# Nanobody mutations against a Bacillales recombinase

The nanobody covers a patch of the target made of one face of a helix, the loop after it, a strand and part of another helix. The target is a resolvase/invertase-type recombinase catalytic domain-containing protein from Bacillales, possibly a single domain of it.

Target sequence: MKAIYVRVSTEEQAIKGSSIDSQIEACVKKAGTTNVLKYADEGFSGELLERPALNRLREDARKGLITELICYDPDRLSRKLMNQLIIDDELRKKGIVLTFVNGEYADSPEGQLFFFNERSHF

Starting nanobody: EVQLVESGGGLVQPGRSLTLSCAASGSTLGGYRVGWYRQAPGKQRELVAAIIVSYREYADSVKGRFTISRDNAKNSIYLQMNSLRPEDTALYYCARFAIYPGEKTYWGQGTQVTVSS

Modelled complex:
């Protein structure tokens, strides 16, 4: 089953026009169906890997319940590159496709750096 | 306890319009996938329309004729059914779907729509 992961920090919740609903809608549009599992961490920093919905997602992935994970960009998974790579590795080992709404990788500096480093090792 | 109550069903002639309503109590619909299913006699229950946030999904058979909408202030969803056909005859169910595996989906009791000349 396809799944979406969304996250907003407490600071982002306070900013007008920044909302978890916008991420949900973008991820569902990318999935092409409303029939998705939803994992949402509201009011959580992306600095730590331990978050309630992310923890649940990782457990459900181990159980084979997820075939594709859609997330807006790598920053939503974690602000830390090491943690992004840990999650990506866990998903790939289970045959789970990780898809970003921002498929260009170029729409944020952190996302662009992450994807170019994976592809551009010289 | 989450309860869903449908209304607005009835007998209508082909080509006419009908609006179904679904009011939720006991919990908000906000943040959930909610929608309409229908079941005709002798057939399997099928998706008609679903909405999450503002993203809408429709069965191919109803695209361009049916519109799902949500009113968060009234904790309700609606199904506007235009250009009704005899094949739209069914028992229509409102549902609020589980977000995680193992969670409960809540269903209404259904409202009958009959399209007959």
């Amino acid at each position: 089953m396809k799944a979406i992961y969304v996250r907003v920090s407490t600071e982002e919740q306070a900013i007008k026009g920044s909302s978890i609903d916008s991420q949900i809608e973008a991820c569902v549009k990318k999935a092409g169906t409303t029939n998705v599992l939803k994992y949402a961490d509201e009011g959580f920093s992306g600095e730590l890997l331990e978050r309630p919905a992310l923890n649940r997602l990782r457990e459900d992935a181990r159980k084979g319940l997820i075939t594709e994970l859609i997330c807006y960009d790598p920053d939503r998974l974690s602000r830390k590159l090491m943690n992004q790579l840990i999650i990506d590795d866990e998903l790939r080992k289970k045959g789970i496709v990780l898809t970003f709404v921002n498929g260009e990788y170029a729409d944020s500096p952190e996302g662009q750096l992450f994807f170019f480093n994976e592809r551009s090792h010289f | 306890e989450v309860q869903l109550v449908e209304s607005g069903g009835g007998l209508v002639q082909p080509g006419r319009s009908l609006t179904l309503s679904c009011a939720a109590s006991g919990s908000t619909l906000g943040g959930y996938r909610v929608g309409w299913y229908r079941q005709a006699p002798g057939k399997q229950r099928e998706l008609v329309a679903a909405i999450i946030v503002s993203y809408r999904e429709y069965a191919d058979s109803v695209k361009g004729r049916f519109t799902i909408s949500r009113d968060n202030a009234k904790n309700s969803i609606y199904l506007q059914m235009n250009s009704l056909r005899p094949e739209d005859t069914a028992l229509y169910y409102c549902a609020r779907f589980a977000i995680y595996p193992g969670e409960k989906t809540y269903w209404g009791q259904g409202t009958q729509v009959t399209v007959s000349s």

All structures and outcomes here are computed, by predicting each complex and scoring its interface, and none is measured. Residues are numbered sequentially along each chain, without an antibody numbering scheme. Each trial mutates the best nanobody so far, called the baseline, and is compared with it.

1. What does G31A+S54D+Y55H+E57D do, given that the G31 backbone hydrogen-bonds to target K38, S54 grazes target E25, Y55 lies against target V28, K29 and T34, and E57 hydrogen-bonds to target T34? Predicted binding is greatly reduced, and the starting design remains the baseline. No reliable pose emerges. Placing an aspartate near the acidic E25 may contribute, but the mutations cannot be judged separately.

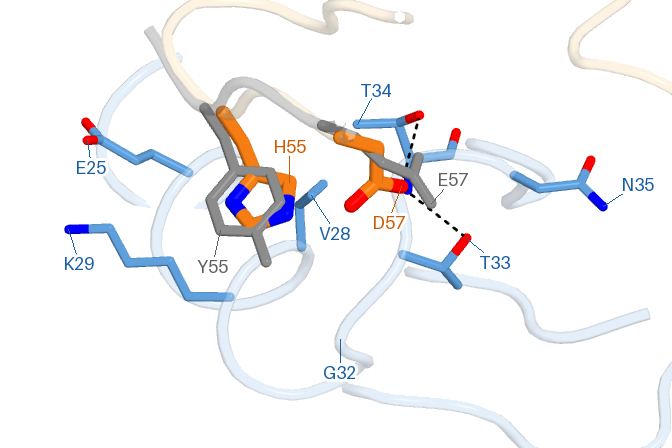
Y55H and E57D near target V28, K29 and T34, with old side chains gray, new ones orange and target residues blue. These views use one predicted model apiece and draw its polar contacts as dashes; a bond that most other predictions lack is treated as absent in the text.

2. How does R33E+I52L+Y55W+I99Y fare, when R33 hydrogen-bonds to target T34, I52 and Y55 both touch target V28 and T34, and I99 pairs backbone to backbone with target K38? It scores far below the baseline and is dropped. The nanobody cannot be placed with confidence, so the cause could be the charge reversal, the altered shapes or both.

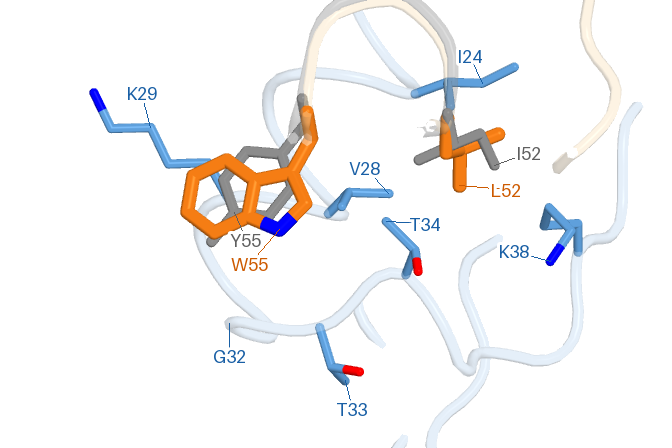
Y55W and I52L beside target I24, V28, K29 and T34.

3. In CDR2, I52 rests against target I24, V28 and T34, so what happens with I52L alone? The variant is predicted to bind more weakly, and isoleucine stays. Leucine reaches the same residues, so the contacts do not explain the loss. Isoleucine, which branches closer to the backbone, may fit this largely nonpolar spot better.

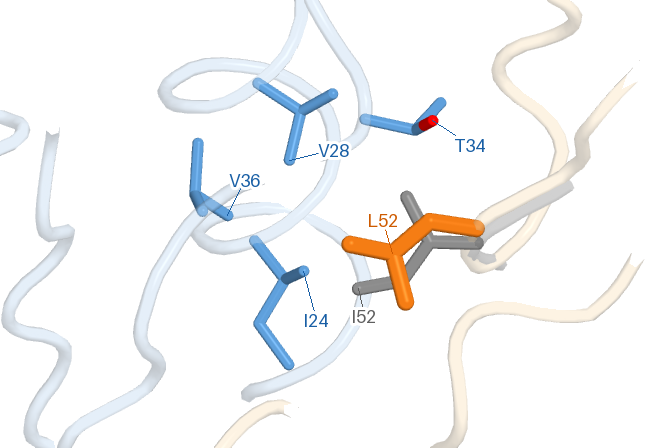
I52L with target I24, V28, T34 and V36.

4. In CDR3, Y100 touches target K38, Y39 and R56 and hydrogen-bonds to the K38 backbone; what follows from Y100F? It comes out behind in the prediction and is set aside. Phenylalanine, lacking the hydroxyl, keeps Y39 and R56 but loses K38. Binder I99 also loses its backbone bond to K38, and binder V53 its contact with target E25, suggesting a wider shift.

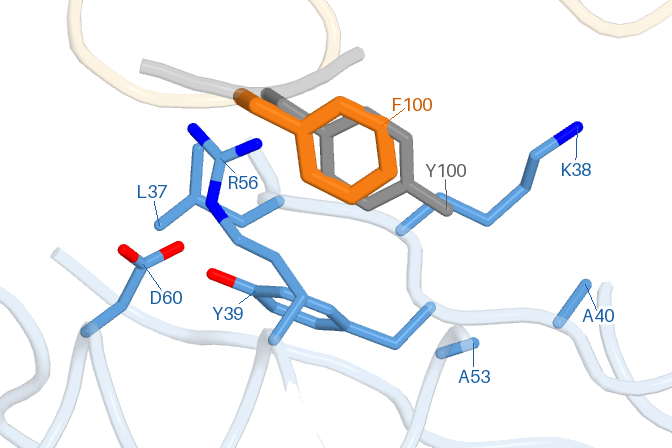
Y100F beside target K38, Y39 and R56.

5. What about R33Q+I52L+R56K+Y100F, where R33 and I52 meet target T34, Y100 meets the target strand, and the binder's own R56 has no lasting partner? The combination is far inferior by the score, leaving the baseline in place. It yields no trustworthy pose. I52L and Y100F each lose alone and plausibly contribute, while the share of the others is unknown.

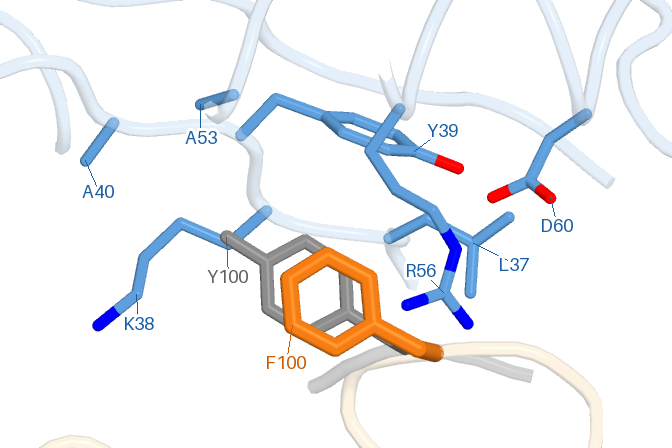
Y100F among target L37, K38, Y39 and R56.

6. How does Y100L compare, replacing the tyrosine that hydrogen-bonds to target K38 and lies against target Y39 and R56? It is predicted to bind more tightly and becomes the baseline. Leucine touches only Y39 in this model, so the contacts offer no clear explanation. A smaller, flexible aliphatic side chain may settle beside the strand more easily than an aromatic ring.

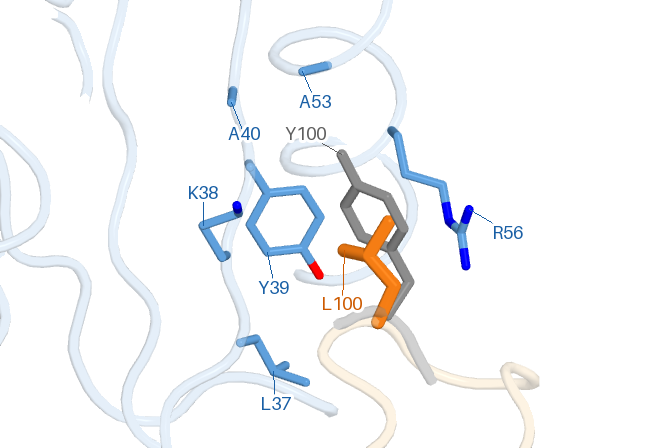
Y100L next to target K38, Y39 and R56.

7. In CDR1, R33 hydrogen-bonds to target T34 and also touches target N35; what is the effect of R33L? Predicted binding falls sharply, and the mutation is discarded. Leucine still touches T34, but its side chain cannot hydrogen-bond and no longer reaches N35. This polar stretch of the target loop seems to favor a long hydrogen-bond donor.

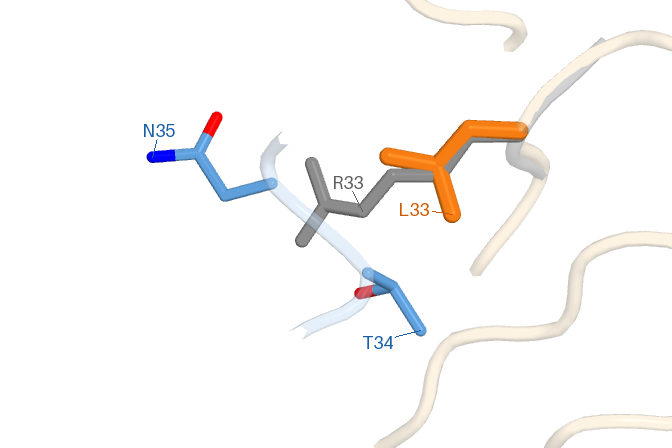
R33L facing target T34 and N35.

8. Binder E57 touches target T33 and hydrogen-bonds to both the backbone and side chain of target T34, so where does E57Y land? It lands far below the baseline by the score, and glutamate is retained. The prediction settles on no dependable pose. A bulky, neutral ring probably cannot reproduce the bonds that a carboxylate makes with this loop.

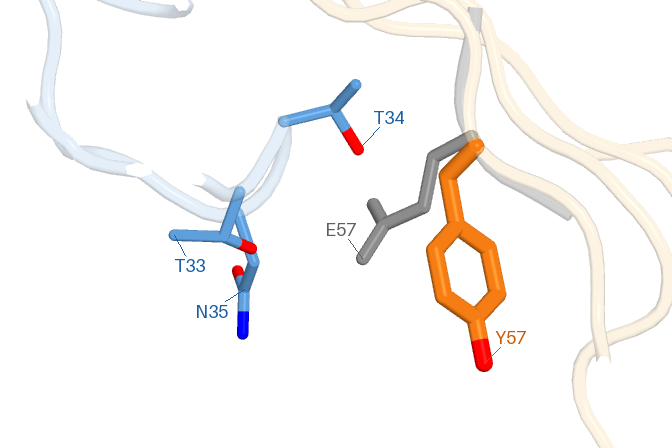
E57Y laid onto the earlier design's pose, near target T33, T34 and N35.

9. With Y100L in the baseline and I52 still against target I24, V28 and T34, what does I52L do? It comes out far behind in the prediction and is not kept. This time the nanobody has no reliable placement, so no contacts can be compared. The result fits the idea that side-chain shape matters here even when size is conserved.

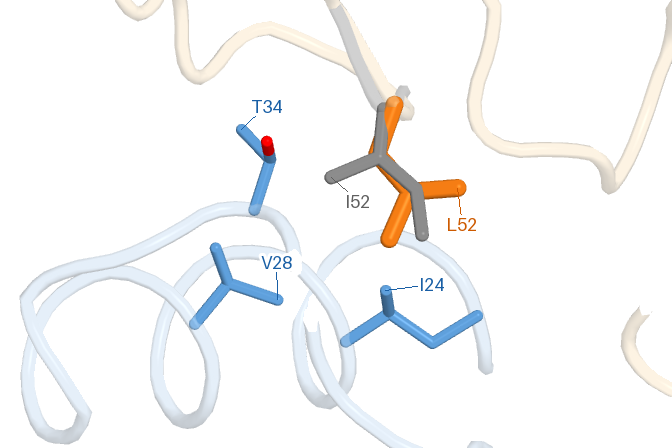
I52L overlaid on the earlier design's pose, with target I24, V28 and T34.

10. Binder I99 leans on target K38 and shares a backbone hydrogen bond with it; how does I99S perform? Predicted binding is improved, and I99S joins the baseline. Serine keeps both interactions, while binder Y55 gains target T33 and binder P101 loses target L65. Position 99 seems to work mainly through its backbone, and a small polar side chain may suit the neighboring lysine better.

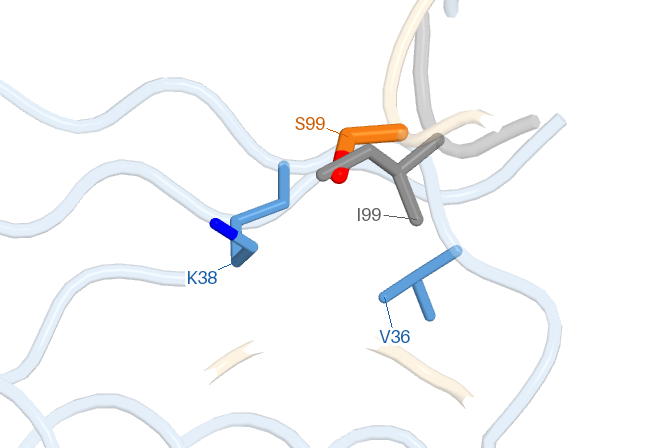
I99S beside target V36 and K38.

11. What comes of R33K, at the arginine that hydrogen-bonds to target T34 and touches target N35? Predicted binding is essentially unchanged, so the baseline keeps arginine. Lysine holds the T34 bond but gives up N35. Elsewhere, binder A50 gains contact with T34 and binder Y55 bonds to the target G32 backbone, while binder E57 loses a bond to target T33. These changes may roughly cancel.

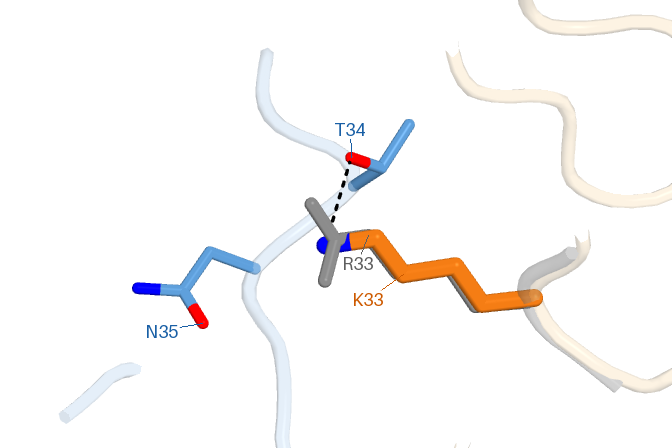
R33K next to target T34 and N35.

12. How does S54K+E57H+S99L+L100F score, when S54 hydrogen-bonds to target E25, E57 to target T33 and T34, and S99 to target K38, while L100 touches target L37, Y39 and R56? It is predicted to bind far more weakly, and the baseline stands. No convincing pose is found. Losing the carboxylate at 57 and adding bulk at 99 and 100 are plausible causes, though none is isolated.

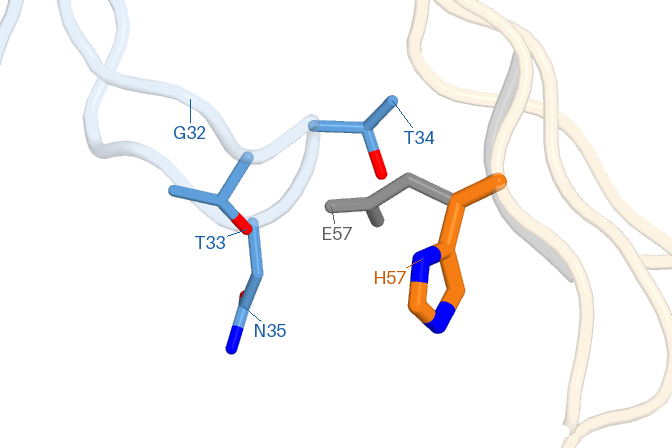
E57H placed on the earlier design's pose, near target G32, T33, T34 and N35.

13. What results from R33K+E57D+F97I+K104R, where R33 hydrogen-bonds to target T34, E57 bonds to target T33 and T34, and F97 and K104 make no consistent target contact? The set scores above the baseline and is carried forward whole. K33 and D57 both bond to the T34 backbone, and D57 to its side chain too. Binder G31 and Y55 gain bonds to target D21 and G32 respectively, while binder I52 and V53 lose some helix contacts. Shorter side chains may seat the target loop more snugly, but no single mutation can take the credit.

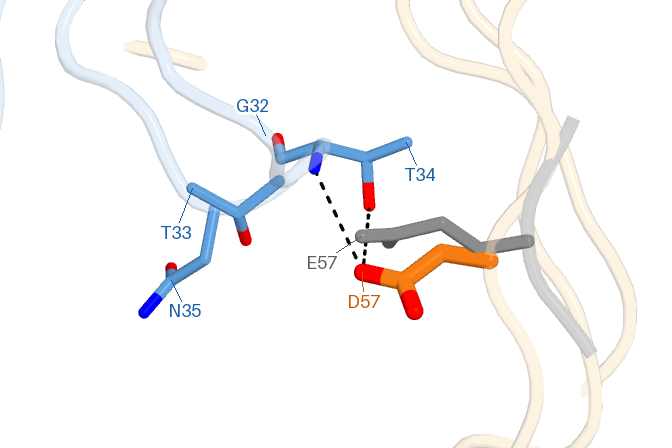
E57D beside target G32, T33, T34 and N35.

14. Binder L100 now lies against target L37, K38, Y39 and R56; what does L100P change? The variant is inferior by the score, so leucine stays. Proline keeps only Y39 and R56. Binder S99 and P101 pick up strand contacts, but binder K33 loses its bond to the target T34 backbone. Proline's short, rigid ring may reshape CDR3 unfavorably.

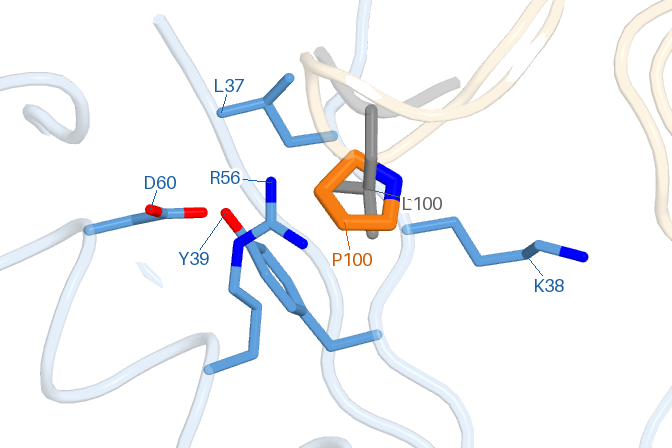
L100P with target L37, K38, Y39 and R56.

15. Binder Y55 spans target V28, K29, G32, T33 and T34 and hydrogen-bonds to the G32 backbone, so how does Y55F fare? It scores about level with the baseline, which keeps tyrosine. Phenylalanine covers the same residues without the hydrogen bond, suggesting that the ring supplies most of this position's value.

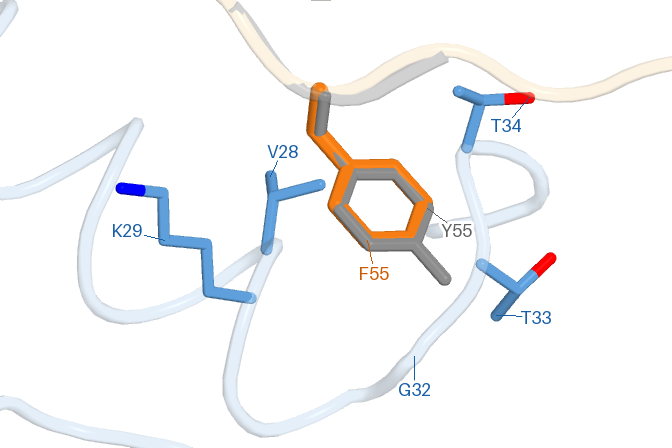
Y55F against target V28, K29, G32, T33 and T34.

16. With I52 now touching target V28 and T34, what is the outcome of I52L? Predicted binding is reduced, and isoleucine is retained. Leucine keeps both contacts and adds target I24, as does binder V53, but binder G31 loses its backbone bond to target D21. Accommodating leucine may shift the nanobody at a cost that the added packing does not repay.

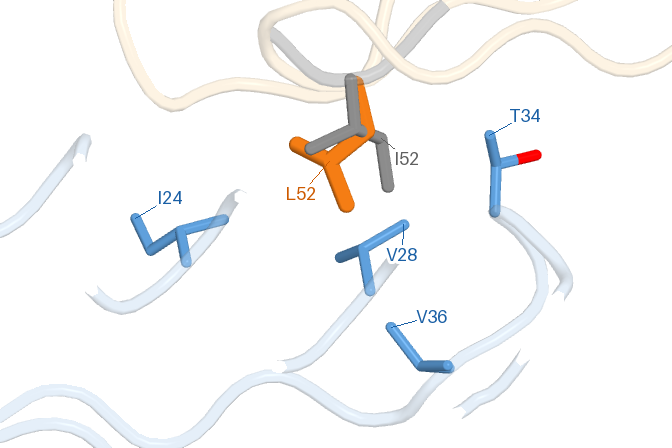
I52L among target I24, V28, T34 and V36.

The best design overall comes from trial 13. It carries R33K+E57D+F97I+I99S+Y100L+K104R, scores far above the starting nanobody and has a confidently predicted interface.

Final nanobody: EVQLVESGGGLVQPGRSLTLSCAASGSTLGGYKVGWYRQAPGKQRELVAAIIVSYRDYADSVKGRFTISRDNAKNSIYLQMNSLRPEDTALYYCARIASLPGERTYWGQGTQVTVSS

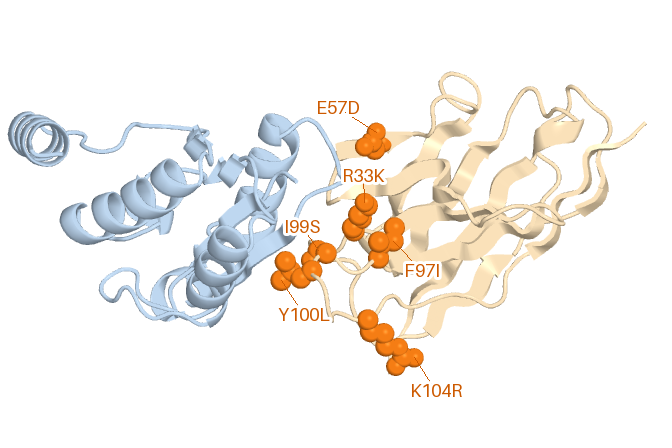
The whole final complex, with the target pale blue, the binder pale orange and side chains that differ from the start as orange spheres.

The predictions favor a binder that surrounds target T34 with hydrogen bonds and close packing. That means lysine or arginine at binder position 33 and a carboxylate at 57, with K33 and D57 in the best combination. Where the target helix meets the loop, they favor isoleucine at 52 and an aromatic ring at 55, whose hydroxyl appears optional. Binder G31 and S54 add hydrogen bonds to the helix at target D21 and E25.

Along the target strand, the preferred side chains are a small serine at binder position 99 and leucine at 100, the latter lying against target Y39 and its neighbors. The changes to avoid, by these predictions, are leucine at 33 or 52, tyrosine at 57, and phenylalanine or proline at 100.